# Editing a minibinder against an NFACT RNA binding domain

The target is an NFACT RNA binding domain-containing protein from Peptoniphilaceae, possibly just one domain of it. The site consists mostly of loops and mixes aromatic and methionine side chains with charged and polar ones.

Target sequence: MIKKSKKKTAKVKPSKPRHFVTENNVDIFVGKNNYQNDNLTLKQANKEDIFVHVKDMPGSHVIMRNENLTEEDYGIACFLAAYFSSMSKEKYVEVDYTEKKNVKKAKGAKPGMVFYNNFNTVNVDMSSYDIDKIKEIV

The starting design is an 80-residue minibinder: DEEEKENLRDFLEFLPEVLEELEEIAKNDKSEEEEIYYFYFKSKKGKKYVFKVIKQPNYFALQFKKEGSSKVLFKMIVEI

A model of the two together, with the target as the first chain:
Amino acid sequence: MIKKSKKKTAKVKPSKPRHFVTENNVDIFVGKNNYQNDNLTLKQANKEDIFVHVKDMPGSHVIMRNENLTEEDYGIACFLAAYFSSMSKEKYVEVDYTEKKNVKKAKGAKPGMVFYNNFNTVNVDMSSYDIDKIKEIV
Amino acid sequence: DEEEKENLRDFLEFLPEVLEELEEIAKNDKSEEEEIYYFYFKSKKGKKYVFKVIKQPNYFALQFKKEGSSKVLFKMIVEI
């Protein structure tokens, strides 16, 4: 009789979005998958929080809490959206941002599939940022 | 505003037909090259719209506009 080996089950912590904090103490969250993206954007974010997403391609949902925001905070949020996309190795990456209230899910849409309006587009100079210098809460 | 609400209603009215067409395109077109599709619609009030759809190997990028306008009213990514 061939004995099947039992898989070891380690205690697995619930997966949570990435959590960054700017030098201005602004919280920024980054979804790791489309289920986290939906929960962050549609359930957890406040109406006036900032939704950030790489332009015209798949990418993480980035939610920046609306906490006395500066241009530097927007810069970090947009960099994070570009960094956690397929364009992370490019020198320049276009990124959209809008208020969360402008982000909606169409009826029957798959996880992570949203549409939005009233957005701004910025071109991120990826060489201006270093992921290792942005504080991440583990 | 009333115009923004009308644009949203029209977008949501026309979107299902576009999504159905995109599903068929994804099944039948395995090209690695970028392709662009345009879907034209006219509302009951006579407003003319276009979906500009850029096909990439693994997704579509949709832009919803009034015909003749450069302003994108709604954006959407549809993964294949």

The binder faces the site with its first helix and its third and fourth strands. Each variant is made from the current lead, the best design so far, and compared with it. All structures here are predicted, and the binding outcomes are computed from them rather than measured.

## F11->Y and E79->T

Binder F11, in the first helix, rests against target F115. Binder E79, in the fourth strand, hydrogen-bonds to target N34 and touches target P58. With F11->Y and E79->T, predicted binding is greatly reduced. No reliable bound arrangement emerges, so contacts cannot show whether the added hydroxyl or the lost glutamate matters more.

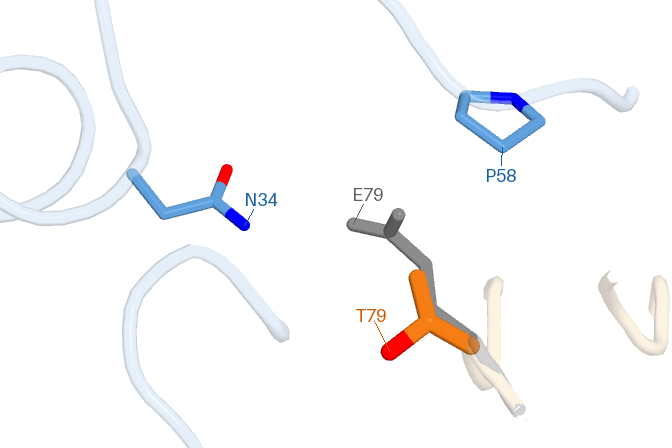
E79->T laid onto the earlier design's pose near target N34 and P58, with the old side chain gray, the new one orange and target residues blue. Only one of the repeated predictions is pictured each time, with dashes for its possible hydrogen bonds; only those that persist from model to model count as bonds in the text.

## D10->L and Q63->N

D10->L changes a first-helix residue with no lasting target contact, while Q63->N shortens a third-strand residue that grazes target D56. Predicted binding is essentially unchanged, and neither edit is kept. Binder N63 hydrogen-bonds to target D56, but binder K75 now lies near the like charge of target K55, which may offset that gain.

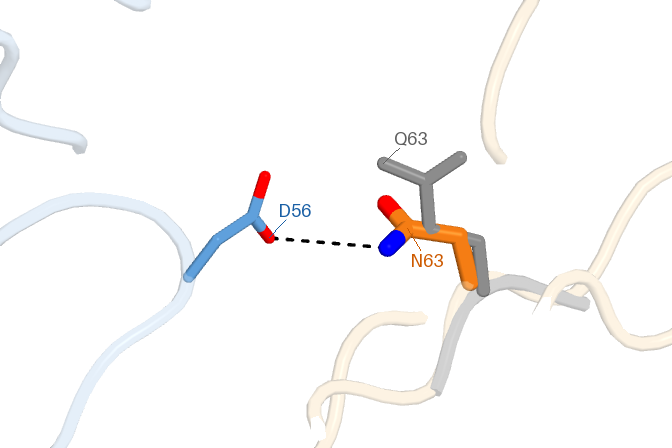
Q63->N beside target D56.

## L8->F and F11->E

These first-helix positions both lie against target F115, and binder L8 also reaches target K104. Together, L8->F and F11->E are expected to hurt badly. The binder cannot be placed with confidence. Crowding at position 8 or a charge beside the target's aromatic ring could be responsible.

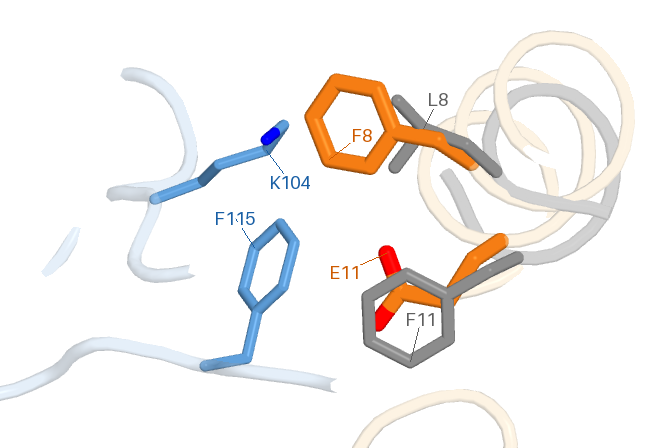
L8->F and F11->E with target K104 and F115.

## K75->E and I77->R

In the fourth strand, binder K75 forms salt bridges with target D56 and D96, lies along target Y116 and F119, and shares a backbone hydrogen bond with that tyrosine. Binder I77 covers target D56, M57 and P58. After K75->E and I77->R, predicted binding is sharply reduced, with no dependable model of the complex. Glutamate probably repels the two aspartates, and arginine may fit poorly where a compact hydrophobic group sat.

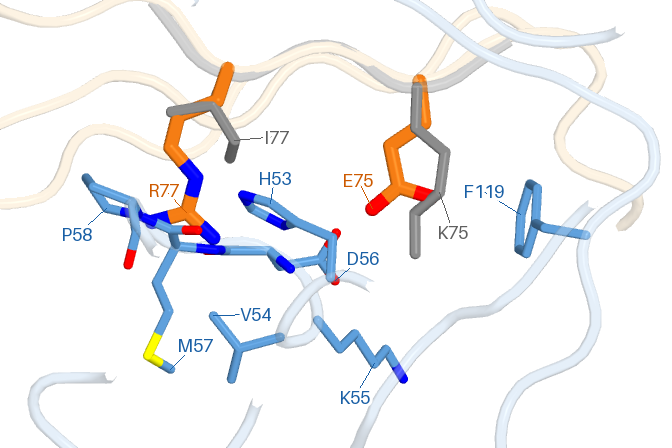
K75->E and I77->R laid onto the earlier pose, near target K55, D56, M57, P58 and F119.

## L15->F and Q63->A

L15->F enlarges a first-helix residue that brushes target A106, and Q63->A trims the one that brushes target D56. The pair leaves predicted binding about unchanged and is not carried forward. Binder F15 and L12 now press on target A106, and binder M76 meets target V114, while binder A63 has no stable contact. More contacts do not necessarily make a better design.

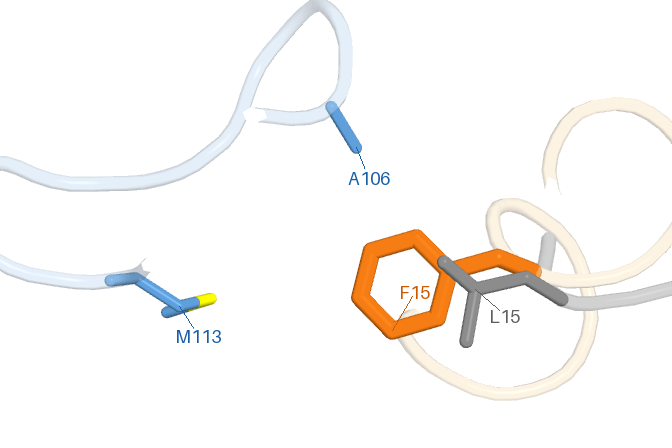
L15->F near target A106 and M113.

## Q63->H and I77->K

Binder Q63 lies at the edge of target D56, and binder I77 sits over target D56, M57 and P58. Predicted binding is much reduced by Q63->H with I77->K. The bound position becomes uncertain, plausibly because lysine puts a charge where isoleucine supplied nonpolar packing, though histidine may contribute.

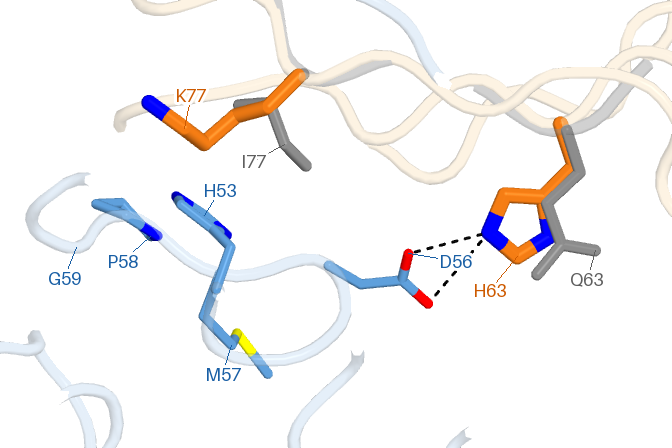
I77->K and Q63->H among target H53, D56, M57, P58 and G59.

## Q63->R and K75->H

Q63->R adds a positive charge at a position skimming target D56, while K75->H replaces the lysine that bridges target D56 and D96. This combination is expected to hurt severely. Binder R63 forms a salt bridge with target D56, and binder H75 hydrogen-bonds to it, but the bridge to target D96 disappears. Binder E4 also loses its hydrogen bonds to target N117 and N118. A charge at position 63 seems a poor substitute for one at 75.

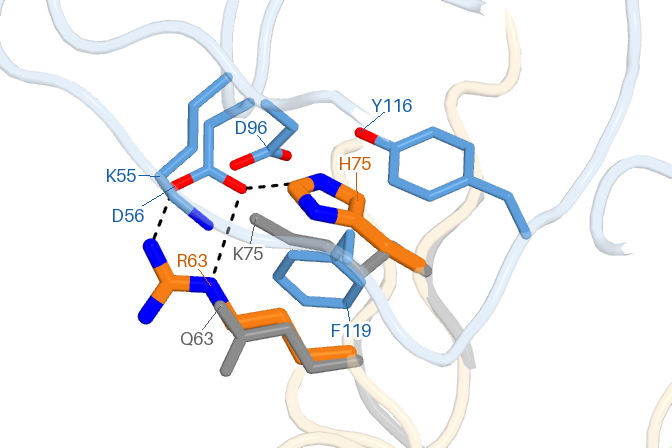
K75->H and Q63->R with target K55, D56, D96, Y116 and F119.

## L12->A and V78->L

Binder L12, in the first helix, touches target F115, and binder V78, in the fourth strand, touches target M113. L12->A and V78->L leave predicted binding strongly reduced. The new leucine still reaches target M113, but the alanine has no lasting contact. Thinner cover around target F115 is the likelier cause, although the edits are not tested apart.

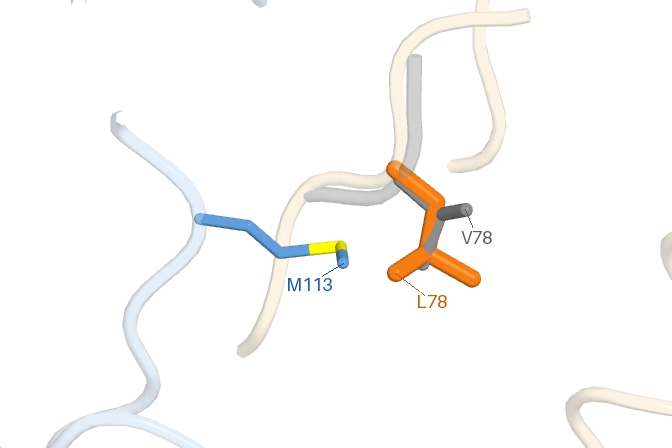
V78->L beside target M113.

## E4->Q and V72->L

E4->Q neutralizes the first-helix glutamate that hydrogen-bonds to target N117 and N118. V72->L enlarges a loop residue resting on target F119. Predicted binding is reduced. Leucine keeps the loop contact, whereas glutamine only grazes target N118, suggesting that a carboxylate is the better hydrogen-bond acceptor here.

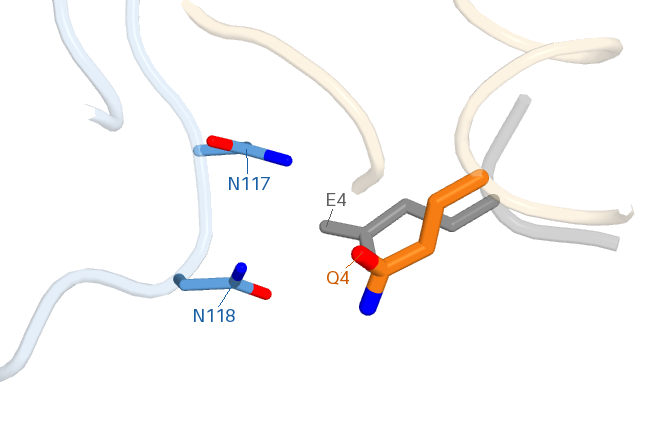
E4->Q near target N117 and N118.

## V72->W and K75->R

Binder V72 and K75 both touch target F119, and the lysine also pairs with target D56 and D96. With V72->W and K75->R, predicted binding is roughly unchanged, so the starting design remains the current lead. Arginine keeps the bridge to target D96 and hydrogen-bonds to target T121, but lacks the bridge to target D56. Tryptophan hardly reaches target F119. Gains and losses may cancel.

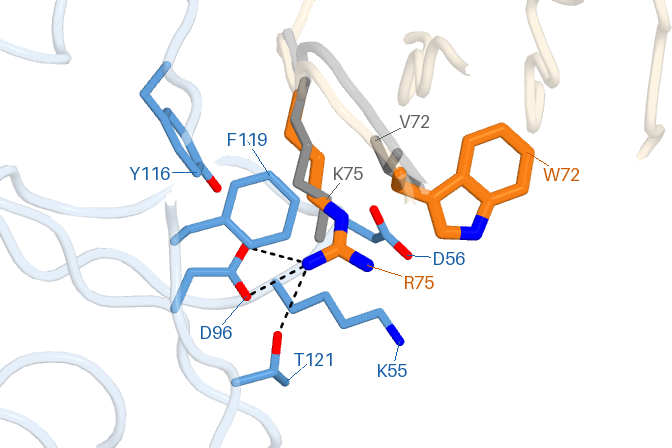
K75->R and V72->W with target K55, D56, D96, Y116, F119 and T121.

## F11->M and I77->K

F11->M replaces a ring lying against target F115, and I77->K replaces the branched side chain over target D56, M57 and P58. Predicted binding is heavily reduced, and no trustworthy complex results. Every variant with a positive charge at position 77 behaves this way, which suggests a need for nonpolar packing, although each carries a second edit.

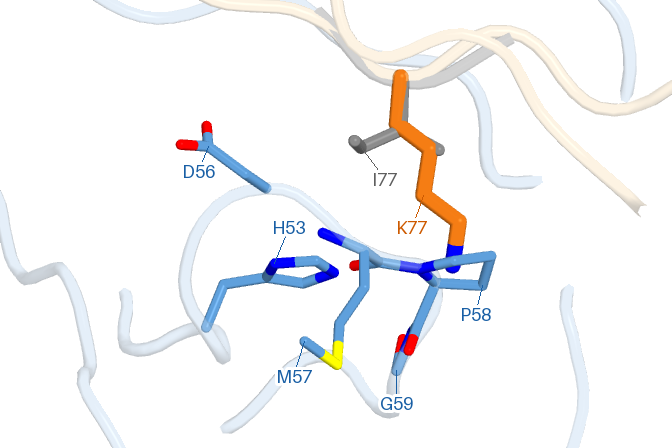
I77->K laid onto the earlier pose, near target H53, D56, M57, P58 and G59.

## E4->L and F74->K

Binder E4 bonds to target N117 and N118, while binder F74, in the fourth strand, leans on target F115 and N117. E4->L with F74->K is expected to hurt a great deal. The placement is too uncertain to read contacts from, but leucine cannot make side-chain hydrogen bonds, and lysine probably suits the hydrophobic cluster poorly.

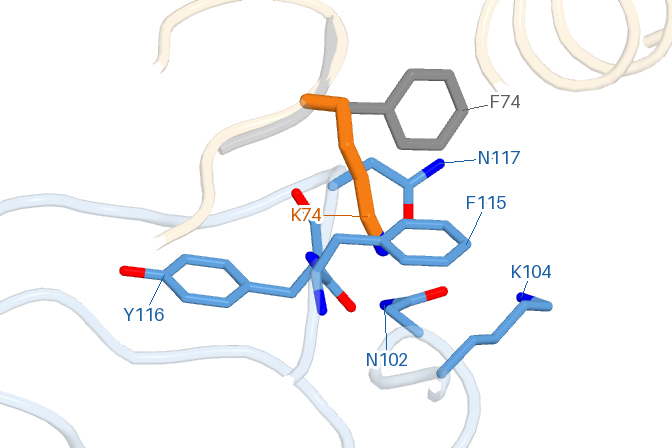
F74->K laid onto the earlier pose, near target K104, F115, Y116 and N117.

## F74->I and K75->R

F74->I changes the residue against target F115 and N117, and K75->R changes its neighbor, which bridges target D56 and D96. Predicted binding is improved, and this variant becomes the current lead. Isoleucine retains contact with target F115. Arginine holds both salt bridges and lies against target K55 despite their like charges, while binder Q63 gains a hydrogen bond to target D56. Arginine's broad charged tip may span the aspartates well, though either edit could contribute.

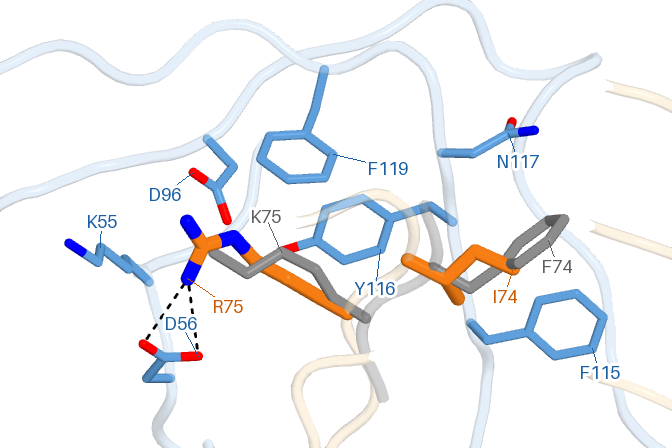
K75->R and F74->I with target D56, D96, F115, Y116, N117 and F119.

## E4->R and V72->F

In the current lead, binder E4 hydrogen-bonds to target N118 and binder V72 contacts target F119. Following E4->R and V72->F, predicted binding is greatly reduced. The new arginine touches target N118 without that bond, and phenylalanine only skims target F119. Both losses may count, and neither aromatic tried at position 72 preserves valine's contact.

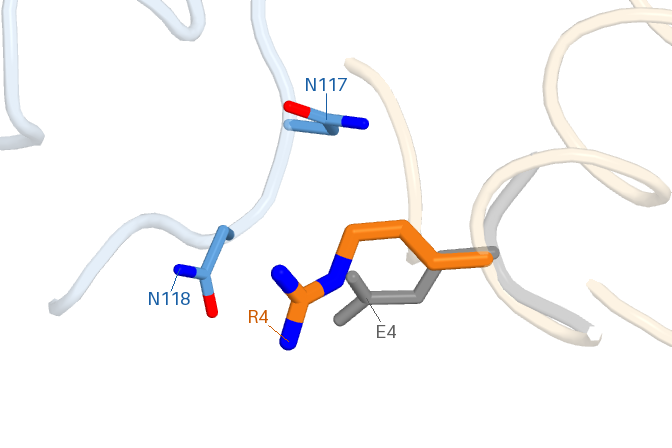
E4->R near target N117 and N118.

## R75->S and E79->F

R75->S shortens the residue bridging target D56 and D96, and E79->F replaces the one contacting target N34 and P58. The expected effect is to hurt binding severely. Serine keeps the backbone bond to target Y116 but neither salt bridge. Phenylalanine lies against target P58, G112 and M113, which apparently cannot make up for the lost polar interactions.

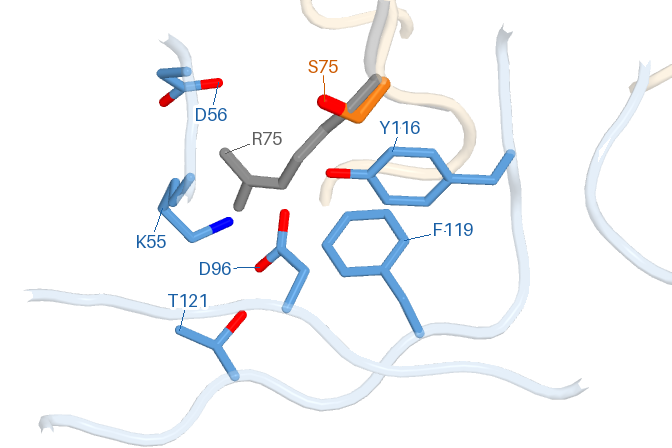
R75->S with target K55, D56, D96, Y116, F119 and T121.

## F39->L and R75->K

F39->L alters a first-strand residue with no regular target contact. R75->K restores lysine where arginine pairs with target D56 and D96 and rests on target K55. Here predicted binding is reduced. Lysine keeps both bridges, but stays near the charge of target K55 without packing against it. This points toward arginine, although F39->L could affect the binder's own fold.

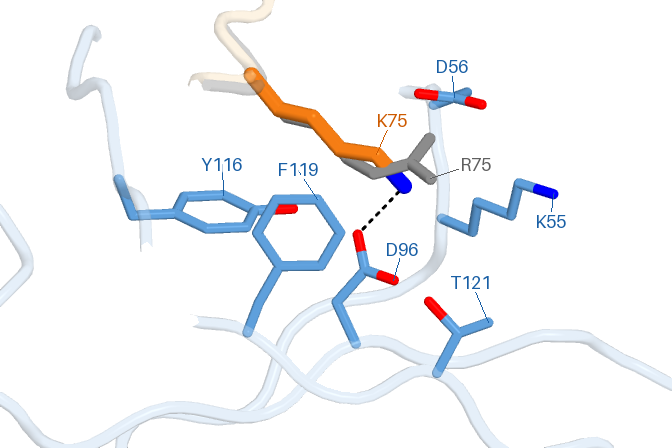
R75->K with target K55, D56, D96, Y116, F119 and T121.

## I77->F and E79->F

Binder I77 covers target D56, M57 and P58, and binder E79 meets target N34 and P58. Adding rings through I77->F and E79->F leaves predicted binding sharply reduced. Binder F77 trades target P58 for target H53. Binder F79 touches target P58 and M113, while binder M76 loses its contact with that methionine. The bulky rings may disturb how the strand sits.

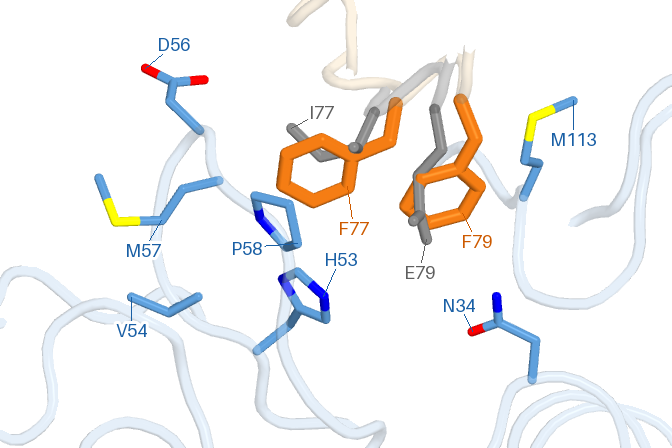
I77->F and E79->F with target N34, H53, D56, M57, P58 and M113.

## L8->V and Q63->N

L8->V shortens the helix residue touching target K104 and F115, and Q63->N shortens the amide bonded to target D56. The pair is expected to help, and both edits join the current lead. Valine keeps contact with target F115, and asparagine keeps the hydrogen bond. Binder Y59 gains a hydrogen bond to the backbone of target D56, and binder R75 gains one to target T121. Shorter side chains may let the surfaces settle together, but Q63->N brought no gain alongside D10->L, and neither edit can be credited alone.

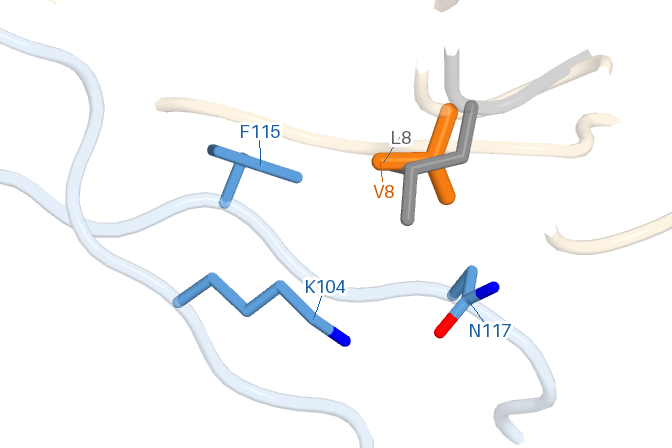
L8->V near target K104, F115 and N117.

## R75->V and E79->Q

Binder R75 now bonds to target D56, D96 and T121, while binder E79 touches only target P58. With R75->V and E79->Q, predicted binding is reduced, and the current lead stands. Glutamine preserves the proline contact. Valine keeps the backbone bond and the contacts with target Y116 and F119, so its missing salt bridges and side-chain hydrogen bond are the probable cause.

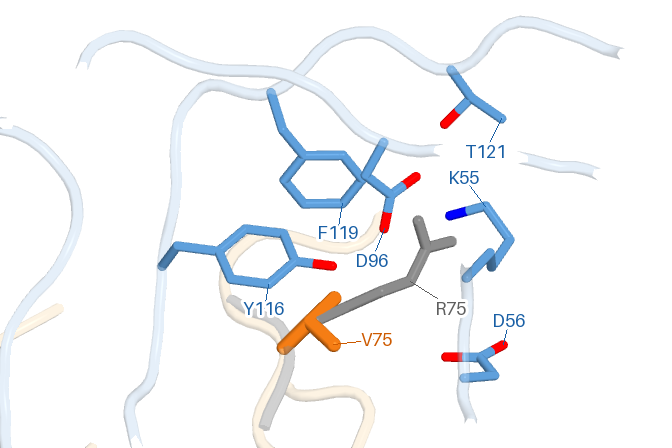
R75->V with target K55, D56, D96, Y116, F119 and T121.

## The final design

The best design carries L8->V, Q63->N, F74->I and K75->R. Its predicted binding is greatly improved over the start, and its interface is modelled with confidence.

Final sequence: DEEEKENVRDFLEFLPEVLEELEEIAKNDKSEEEEIYYFYFKSKKGKKYVFKVIKQPNYFALNFKKEGSSKVLIRMIVEI

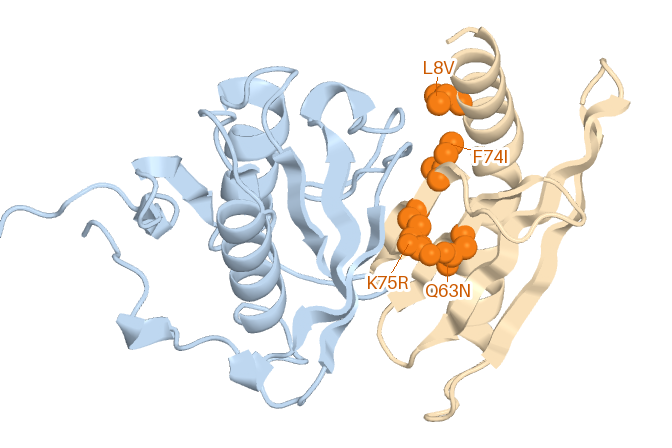
The whole final complex, with the target pale blue, the binder pale orange and the side chains that differ from the start as orange spheres.

## What this target wants from a binder

The predictions favor a long, positively charged side chain at binder position 75, with arginine apparently the best of those tried. It bridges target D56 and D96, hydrogen-bonds to target T121 and lies along target Y116 and F119, while its backbone pairs with the tyrosine's. Binder Y59 and N63 add hydrogen bonds around target D56.

They also favor a hydrophobic cluster around target F115, supplied by binder V8, F11, L12, I74 and M76. Compact nonpolar side chains suit the flanks: binder I77 over target M57 and P58, binder V78 on target M113, and binder V72 on target F119. Glutamate appears preferable at binder position 4, where it bonds to target N118, and no variant replacing binder E79 matches its parent.

Because the edits come in pairs, the cautions about single positions are inferences. The predictions argue against removing or reversing the charge at binder position 75, putting charges at 11, 74 or 77, cutting 12 back to alanine, and introducing aromatic rings at 8, 72, 77 or 79.